One glutamate gives this site its character: it sits on a helix among leucines, an acid on an otherwise greasy face. Close by are a methionine, a lysine and an arginine on a second stretch of helix, and a short loop containing glycine, phenylalanine, proline and leucine. The target is thiamine diphosphokinase from Bacillota, and the binder is a nanobody. Structures and outcomes here are computed, not measured: a structure prediction model scores each interface, and no binding has been tested.

Target sequence: MKPAVLVTPLSQEIPHVDNADYIGVDAGCLQILEQGFPLAFGVGDFDSMDPKMLEKLKQRASLTIHPVQKNETDSELALRLCQEKGYSPLILTGGLHGRIDHTIANIRLLMYRYENLILWETSQKMYCLCQGKHTIQNQYKHISFFAIEDSIITLEGFLYPLHQYDLKPDDILTVSNSILNKQAQITIDRGKVLCIESNVR

Starting nanobody sequence: QVQLVQSGGGLVQAGGSLRLSCAASVRNFRGYIVGWYRQAPGKQRELVADIVGTVNAYYADSGKGRFTISRDNAKNTVYLQMNRLKPEDTAVYYCHAENIWNPDDHAWGQGTQVTVSS

Residues are numbered sequentially along each chain. The glutamate is target E34, between L30 and L33 on one side and the loop G36 to L39 on the other. In the starting model, binder N28 in CDR1 hydrogen-bonds to E34. In CDR2, binder D50 forms a salt bridge with target R60, V52 and N56 lie against L33, V55 meets P38, and Y58 rests on R60. In CDR3, E98 pairs with K56, I100 fills the space by L30, E34 and M53, W101 covers L30, Q31 and E34, and P103 sits against target D50. Each step changes the best design so far, and a substitution is kept only if the prediction improves.

The first step is G31N, in CDR1. The glycine comes only marginally near target E34. Binding is predicted to deteriorate versus the best design so far, so G31 stays. N31 makes no more of E34 than glycine did, while neighbouring N28 loses its hydrogen bond to that same glutamate. That lost bond is a plausible reason for the decline.

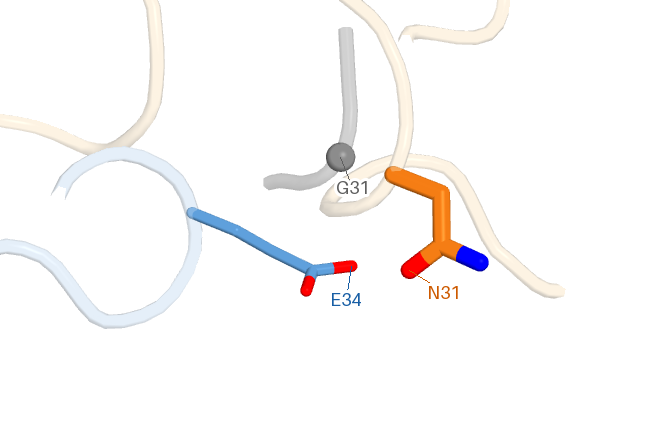
Close-up of G31N beside target E34, with the old side chain gray, the new one orange and the target blue. Each close-up shows one of several predicted models, with close polar atoms joined by dashes; only those that persist from model to model count as bonds in the text.

Next come two CDR2 substitutions together, D50L and N56Q. Binder D50 holds the salt bridge with R60; N56 packs against L33 and its side chain hydrogen-bonds to the backbone of F37. In the D50L, N56Q variant, the modelled interaction with the target is greatly weakened, and neither change is kept. The model finds no placement for the variant that can be trusted, so there are no new contacts to read. Leucine cannot answer the charge of R60, which may contribute, but the pair cannot be separated.

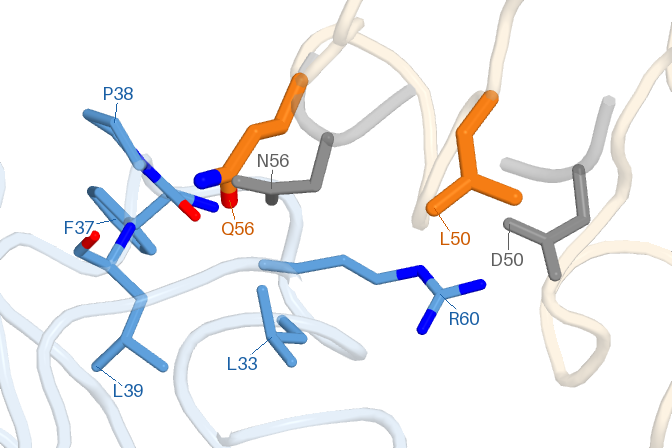
Close-up of D50L and N56Q with target L33, F37, P38, L39 and R60.

The next step pairs N28R in CDR1 with D50E in CDR2. N28 hydrogen-bonds to E34, and binder D50 bridges to R60. Mutant N28R, D50E; the predicted target binding is diminished, and both are dropped. On paper the contacts look richer: R28 forms a salt bridge with E34, and E50 reaches both K56 and R60. N56, however, no longer packs on L33. The contacts do not clearly explain the result, a reminder that counting charge pairs is not enough.

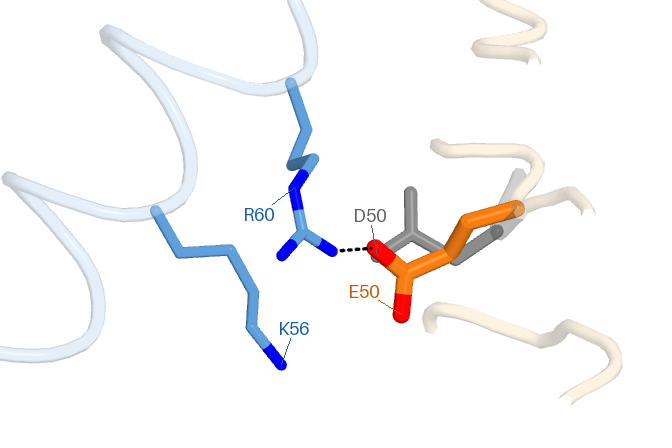
Close-up of D50E with target K56 and R60.

Now two CDR3 substitutions, E98F and I100L. E98 pairs with K56, and I100 packs on L30, E34 and M53. The E98F, I100L variant is predicted to bring no gain and no loss, so the best design so far is unchanged. F98 lies on K52 and M53, L100 keeps E34 and M53, and binder D50 now forms a salt bridge with K56. That replacement charge pair may offset the one given up at position 98.

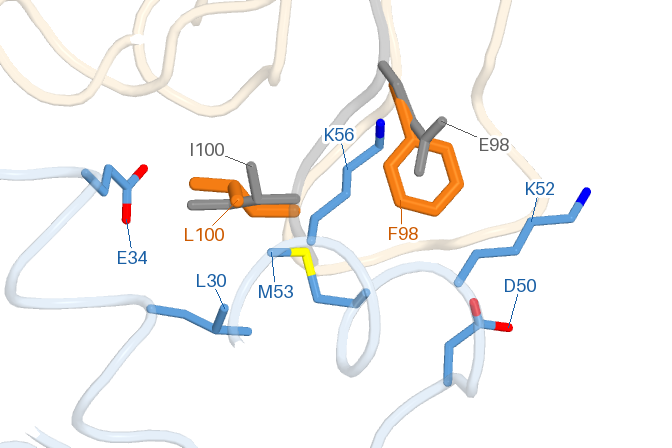
Close-up of E98F and I100L with target L30, E34, D50, K52, M53 and K56.

Next are R30D in CDR1 and V55A in CDR2. R30 only grazes E34, while V55 packs on P38. It is R30D with V55A that is being evaluated, and the resulting binder is predicted to be about as tight as the best design so far; neither is carried forward. D30 still only grazes E34, and A55 keeps light contact with G36, F37 and P38. Little was at stake at either position, which may be why little changes.

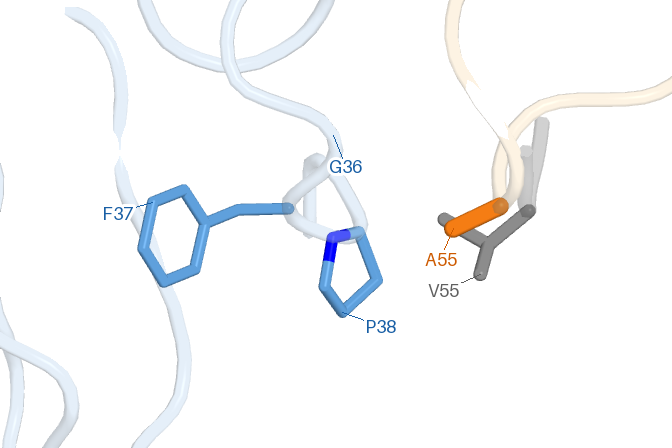
Close-up of V55A with target G36, F37 and P38.

The following step joins G53E in CDR2 with I100V in CDR3. G53 lies at the margin of L33, and I100 packs on L30, E34 and M53. Scored G53E, I100V. Verdict: a large predicted loss, and both are discarded. With no reliable pose to inspect, the cause stays open. A charged side chain near greasy L33 is one candidate, the shorter valine another.

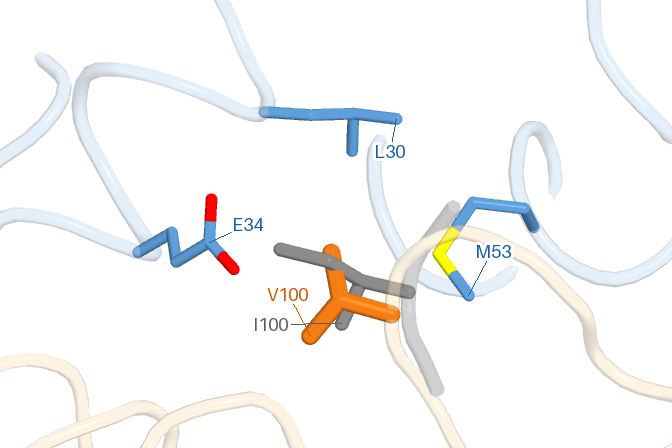
Close-up of I100V with target L30, E34 and M53.

V52I in CDR2 and I100G in CDR3 come next. V52 packs on L33, and I100 does its usual work by L30, E34 and M53. Binding is predicted to deteriorate severely versus the best design so far, which stands. I52 actually gains, touching L33, E34 and R60, but G100 scarcely meets L30 and M53, and the N28 bond to E34 and the E98 bridge to K56 both vanish. Glycine has no side chain to fill the greasy space, a likely part of the loss.

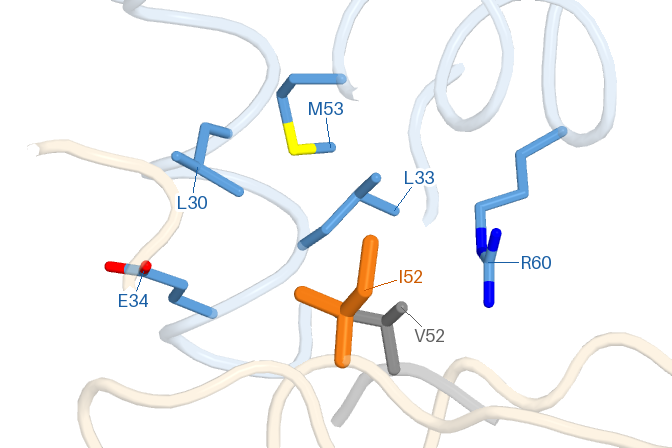
Close-up of V52I with target L30, L33, E34, M53 and R60.

P103T is a single substitution at the far end of CDR3, where the proline packs on target D50. In the P103T variant, the interaction with the target is predicted to be strengthened, and T103 is carried forward. Its side chain and its backbone each hydrogen-bond to target D50, and it also packs on K52 and M53. Threonine brings a hydroxyl that proline lacks, which suits an acidic neighbour.

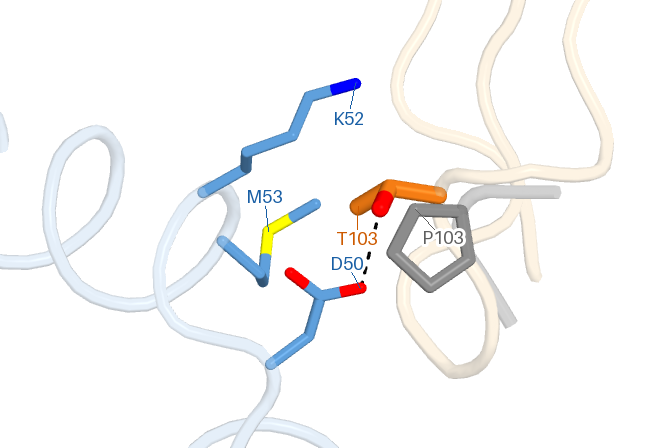
Close-up of P103T with target D50, K52 and M53.

With T103 in place, E98I and I100L are tried together. E98 still pairs with K56, and I100 packs on L30 and M53. Mutant E98I, I100L; the predicted target binding is enhanced, and both are kept. I98 makes no lasting contact of its own. L100 packs on E34 and M53, binder I33 now lies on M53 and K56, and Y37, a framework residue, hydrogen-bonds to K56. The added greasy contact around M53 may outweigh the lost salt bridge, though the two substitutions cannot be credited separately.

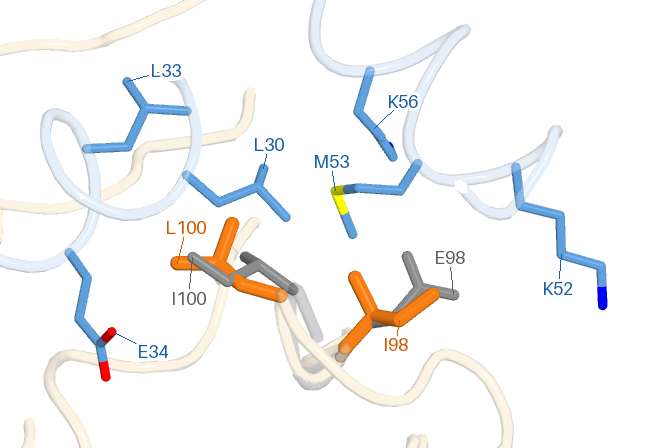
Close-up of E98I and I100L with target L30, L33, E34, K52, M53 and K56.

The next step combines Y58L in CDR2 with L100R in CDR3. Y58 now packs on Q59, and L100 on E34 and M53. The Y58L, L100R variant is a drop; it is predicted to bind the target worse. R100 does win a salt bridge with E34, and L58 touches Q59 and R60. But the pose shifts, and W101 loses its packing on L30 and Q31. Placing a charge in a largely greasy spot may cost more than the new bridge returns.

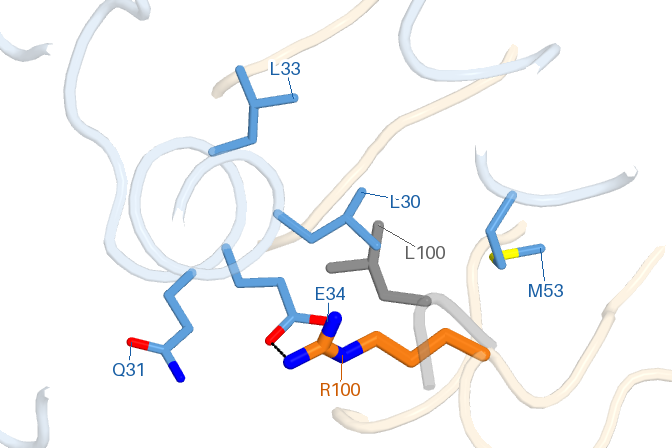
Close-up of L100R with target L30, Q31, L33, E34 and M53.

D50A in CDR2 is now paired with N99S in CDR3. Binder D50 forms salt bridges with both K56 and R60 in the current design; N99 only brushes M53. It is D50A with N99S that is being evaluated, and the resulting binder is predicted to be far looser than the best design so far, which is retained. No dependable pose emerges. Alanine removes the negative charge facing two positive residues, the likelier source of trouble, since N99 had little contact to lose.

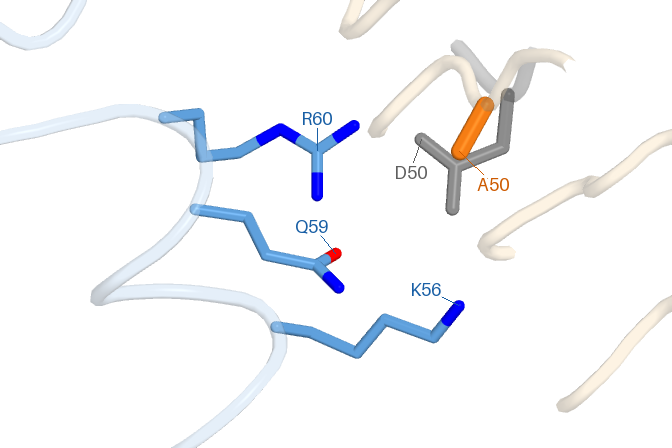
Close-up of D50A with target K56, Q59 and R60, the variant laid onto the earlier design's pose.

Y58F, alone in CDR2, removes just the hydroxyl from a tyrosine that packs on Q59. Scored Y58F. Verdict: neutral, by prediction, and Y58 remains. F58 packs on Q59 as before. The hydroxyl had no hydrogen bond to the target, so its removal plausibly costs nothing.

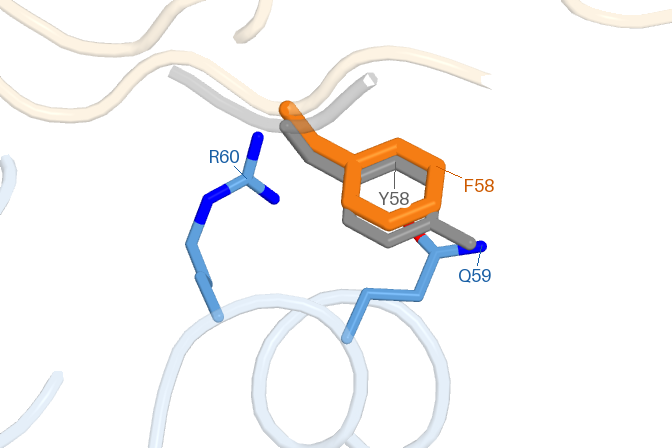
Close-up of Y58F with target Q59 and R60.

D50Q in CDR2 and W101H in CDR3 follow. Binder D50 bridges to K56 and R60; W101 packs on L30, Q31 and E34 and hydrogen-bonds to E34. Binding is predicted to deteriorate heavily versus the best design so far, and neither is kept. The pose is again unreliable. Glutamine is polar but uncharged, and histidine offers less surface than tryptophan; either could matter, and the step cannot say which.

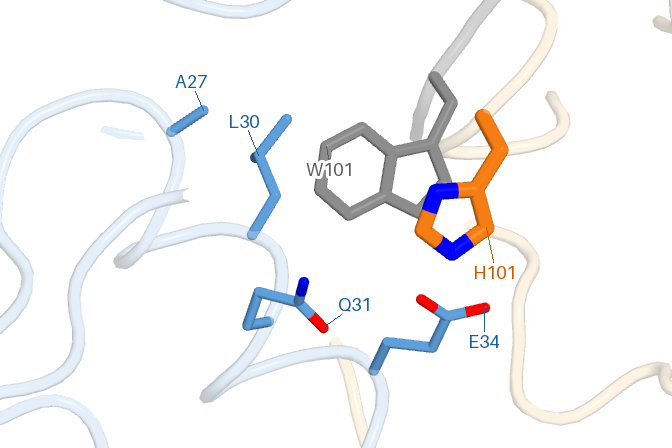
Close-up of W101H with target A27, L30, Q31 and E34, the variant laid onto the earlier design's pose.

L100R returns, this time with R30P in CDR1. R30 barely meets E34, and L100 packs on E34 and M53. In the R30P, L100R variant, the modelled interaction with the target is greatly weakened, and the design reverts. R100 again bridges to E34 but loses M53, while W101 gives up L30, Q31 and its hydrogen bond to E34. The arginine may be gaining its charge pair at the tryptophan's expense.

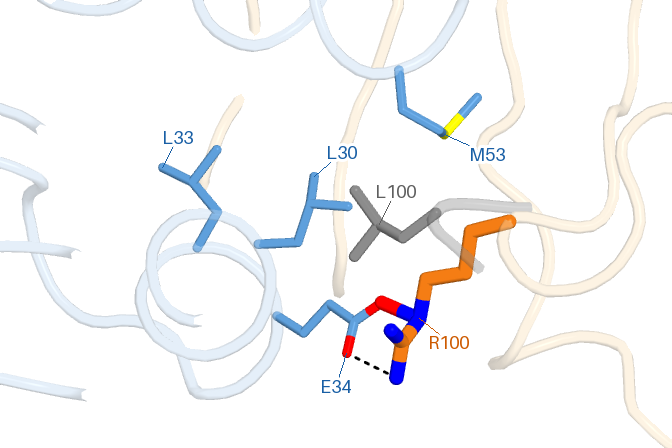
Close-up of L100R with target L30, L33, E34 and M53.

G31S in CDR1 is then joined with V52A in CDR2. G31 hardly meets E34, and V52 packs on L33 and R60. Mutant G31S, V52A; the predicted target binding is enhanced, and both join the best design so far. S31 hydrogen-bonds to E34, which N31 did not manage. A52 still packs on L33, L100 now reaches L33 too, and N56 adds a side-chain hydrogen bond to the backbone of L39 and a backbone one to R60. The serine's new bond is a reasonable explanation, but the smaller residue at 52 may contribute as much.

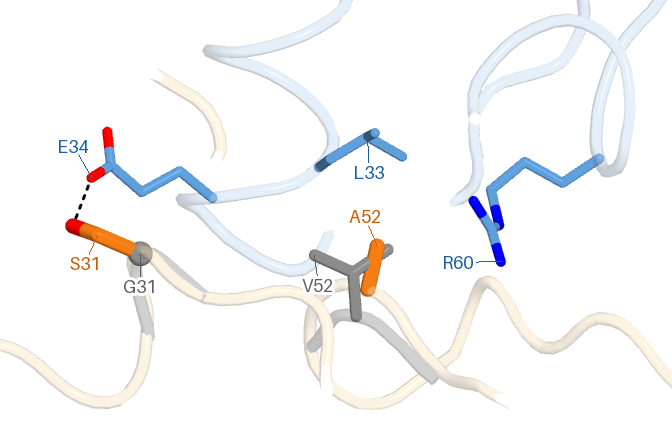
Close-up of G31S and V52A with target L33, E34 and R60.

V55I and N56R, neighbours in CDR2, come next. V55 packs on F37 and P38. N56 packs on L33 and P38, with side-chain bonds to the backbones of F37 and L39 and its own backbone bonded to R60. The V55I, N56R variant is a drop; it is predicted to bind the target far worse. I55 keeps only P38, and R56 keeps L33 and the L39 bond but loses the others. A positive side chain close to R60 is a plausible problem.

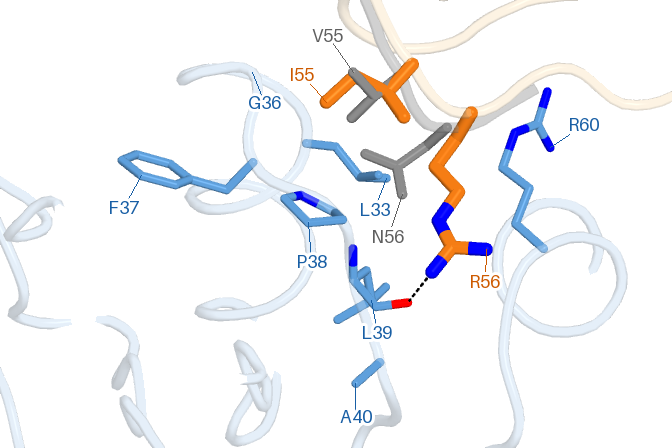
Close-up of V55I and N56R with target L33, G36, F37, P38, L39, A40 and R60.

D50T and N56W also fall in CDR2, replacing the salt bridges to K56 and R60 and the N56 hydrogen bonds just described. It is D50T with N56W that is being evaluated, and the resulting binder is predicted to be much looser than the best design so far, which is unchanged. T50 keeps one hydrogen bond to R60. W56 packs widely, on L33, L39, R60 and S62, but makes none of the old hydrogen bonds. Extra surface does not seem to replace lost charge and polar contacts.

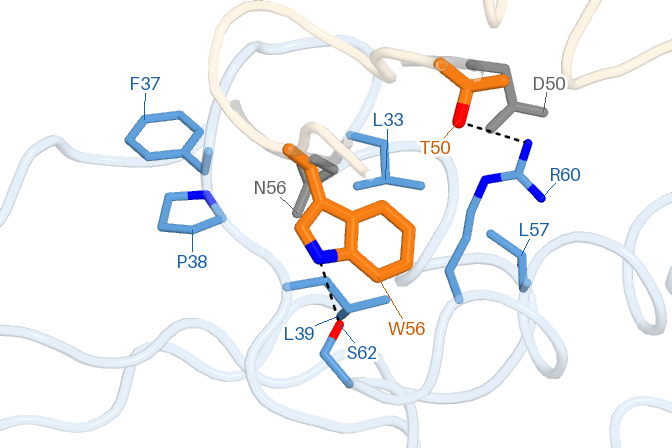
Close-up of D50T and N56W with target L33, F37, P38, L39, L57, R60 and S62.

A52S, tested alone, adds a hydroxyl to the CDR2 alanine that packs on L33. Scored A52S. Verdict: a predicted loss, so A52 stays. S52 keeps L33 and even hydrogen-bonds to its backbone, yet N56 loses its backbone bond to R60. The new bond may not repay the lost one.

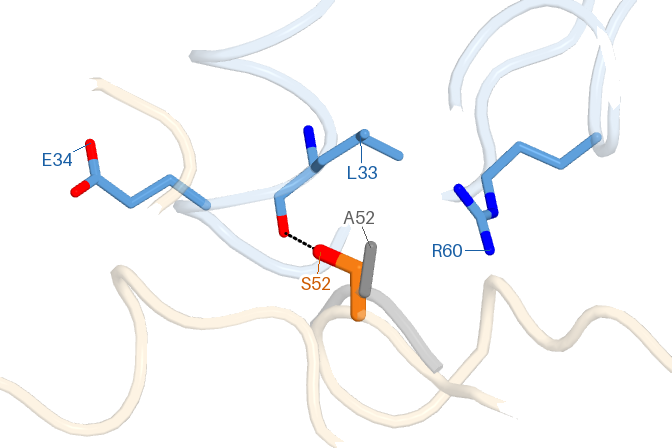
Close-up of A52S with target L33, E34 and R60.

The best design overall therefore carries G31S, V52A, E98I, I100L and P103T, and is predicted to bind far better than the start, with a confidently modelled interface.

Final nanobody sequence: QVQLVQSGGGLVQAGGSLRLSCAASVRNFRSYIVGWYRQAPGKQRELVADIAGTVNAYYADSGKGRFTISRDNAKNTVYLQMNRLKPEDTAVYYCHAINLWNTDDHAWGQGTQVTVSS

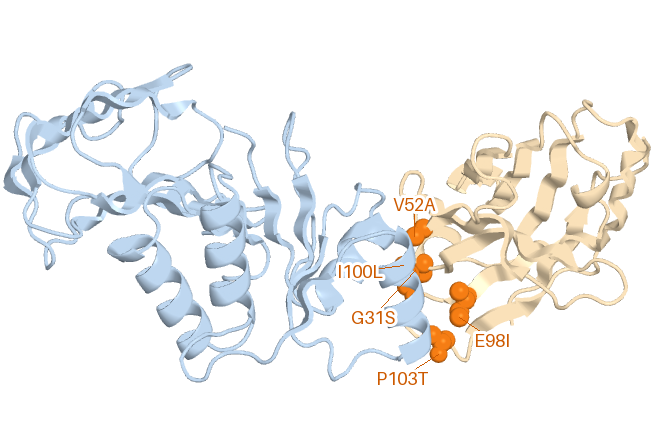
The whole final complex, target pale blue and binder pale orange, with the side chains that differ from the start as orange spheres.

What does this target want from a binder? The predictions favor an acid at binder position 50, facing K56 and R60. Every replacement there fares worse, and aspartate is preferred even to glutamate, though each was tested alongside another change. They also favor asparagine at 56, whose small polar side chain bonds to the loop backbone at F37 and L39; glutamine, arginine and tryptophan all accompany large losses, again never alone. Position 100 wants a medium-sized greasy side chain by L33, E34 and M53. Leucine serves well, while glycine, valine and arginine appear only in losing combinations. Around E34, W101 and S31 supply the hydrogen bonds, although the tryptophan's own importance was never isolated. T103 is the clearest single lesson: a small hydroxyl side chain suits target D50.

Position 52 favors something small and nonpolar against L33, with alanine better than serine. Other places are forgiving: Y58 can lose its hydroxyl, V55 seems to tolerate trimming to alanine, and position 98 does not need its acid once its surroundings adjust. The things to avoid are removing the negative charge at 50, placing arginine at 100 to chase E34, and trading the precise polar contacts of N56 for bulk.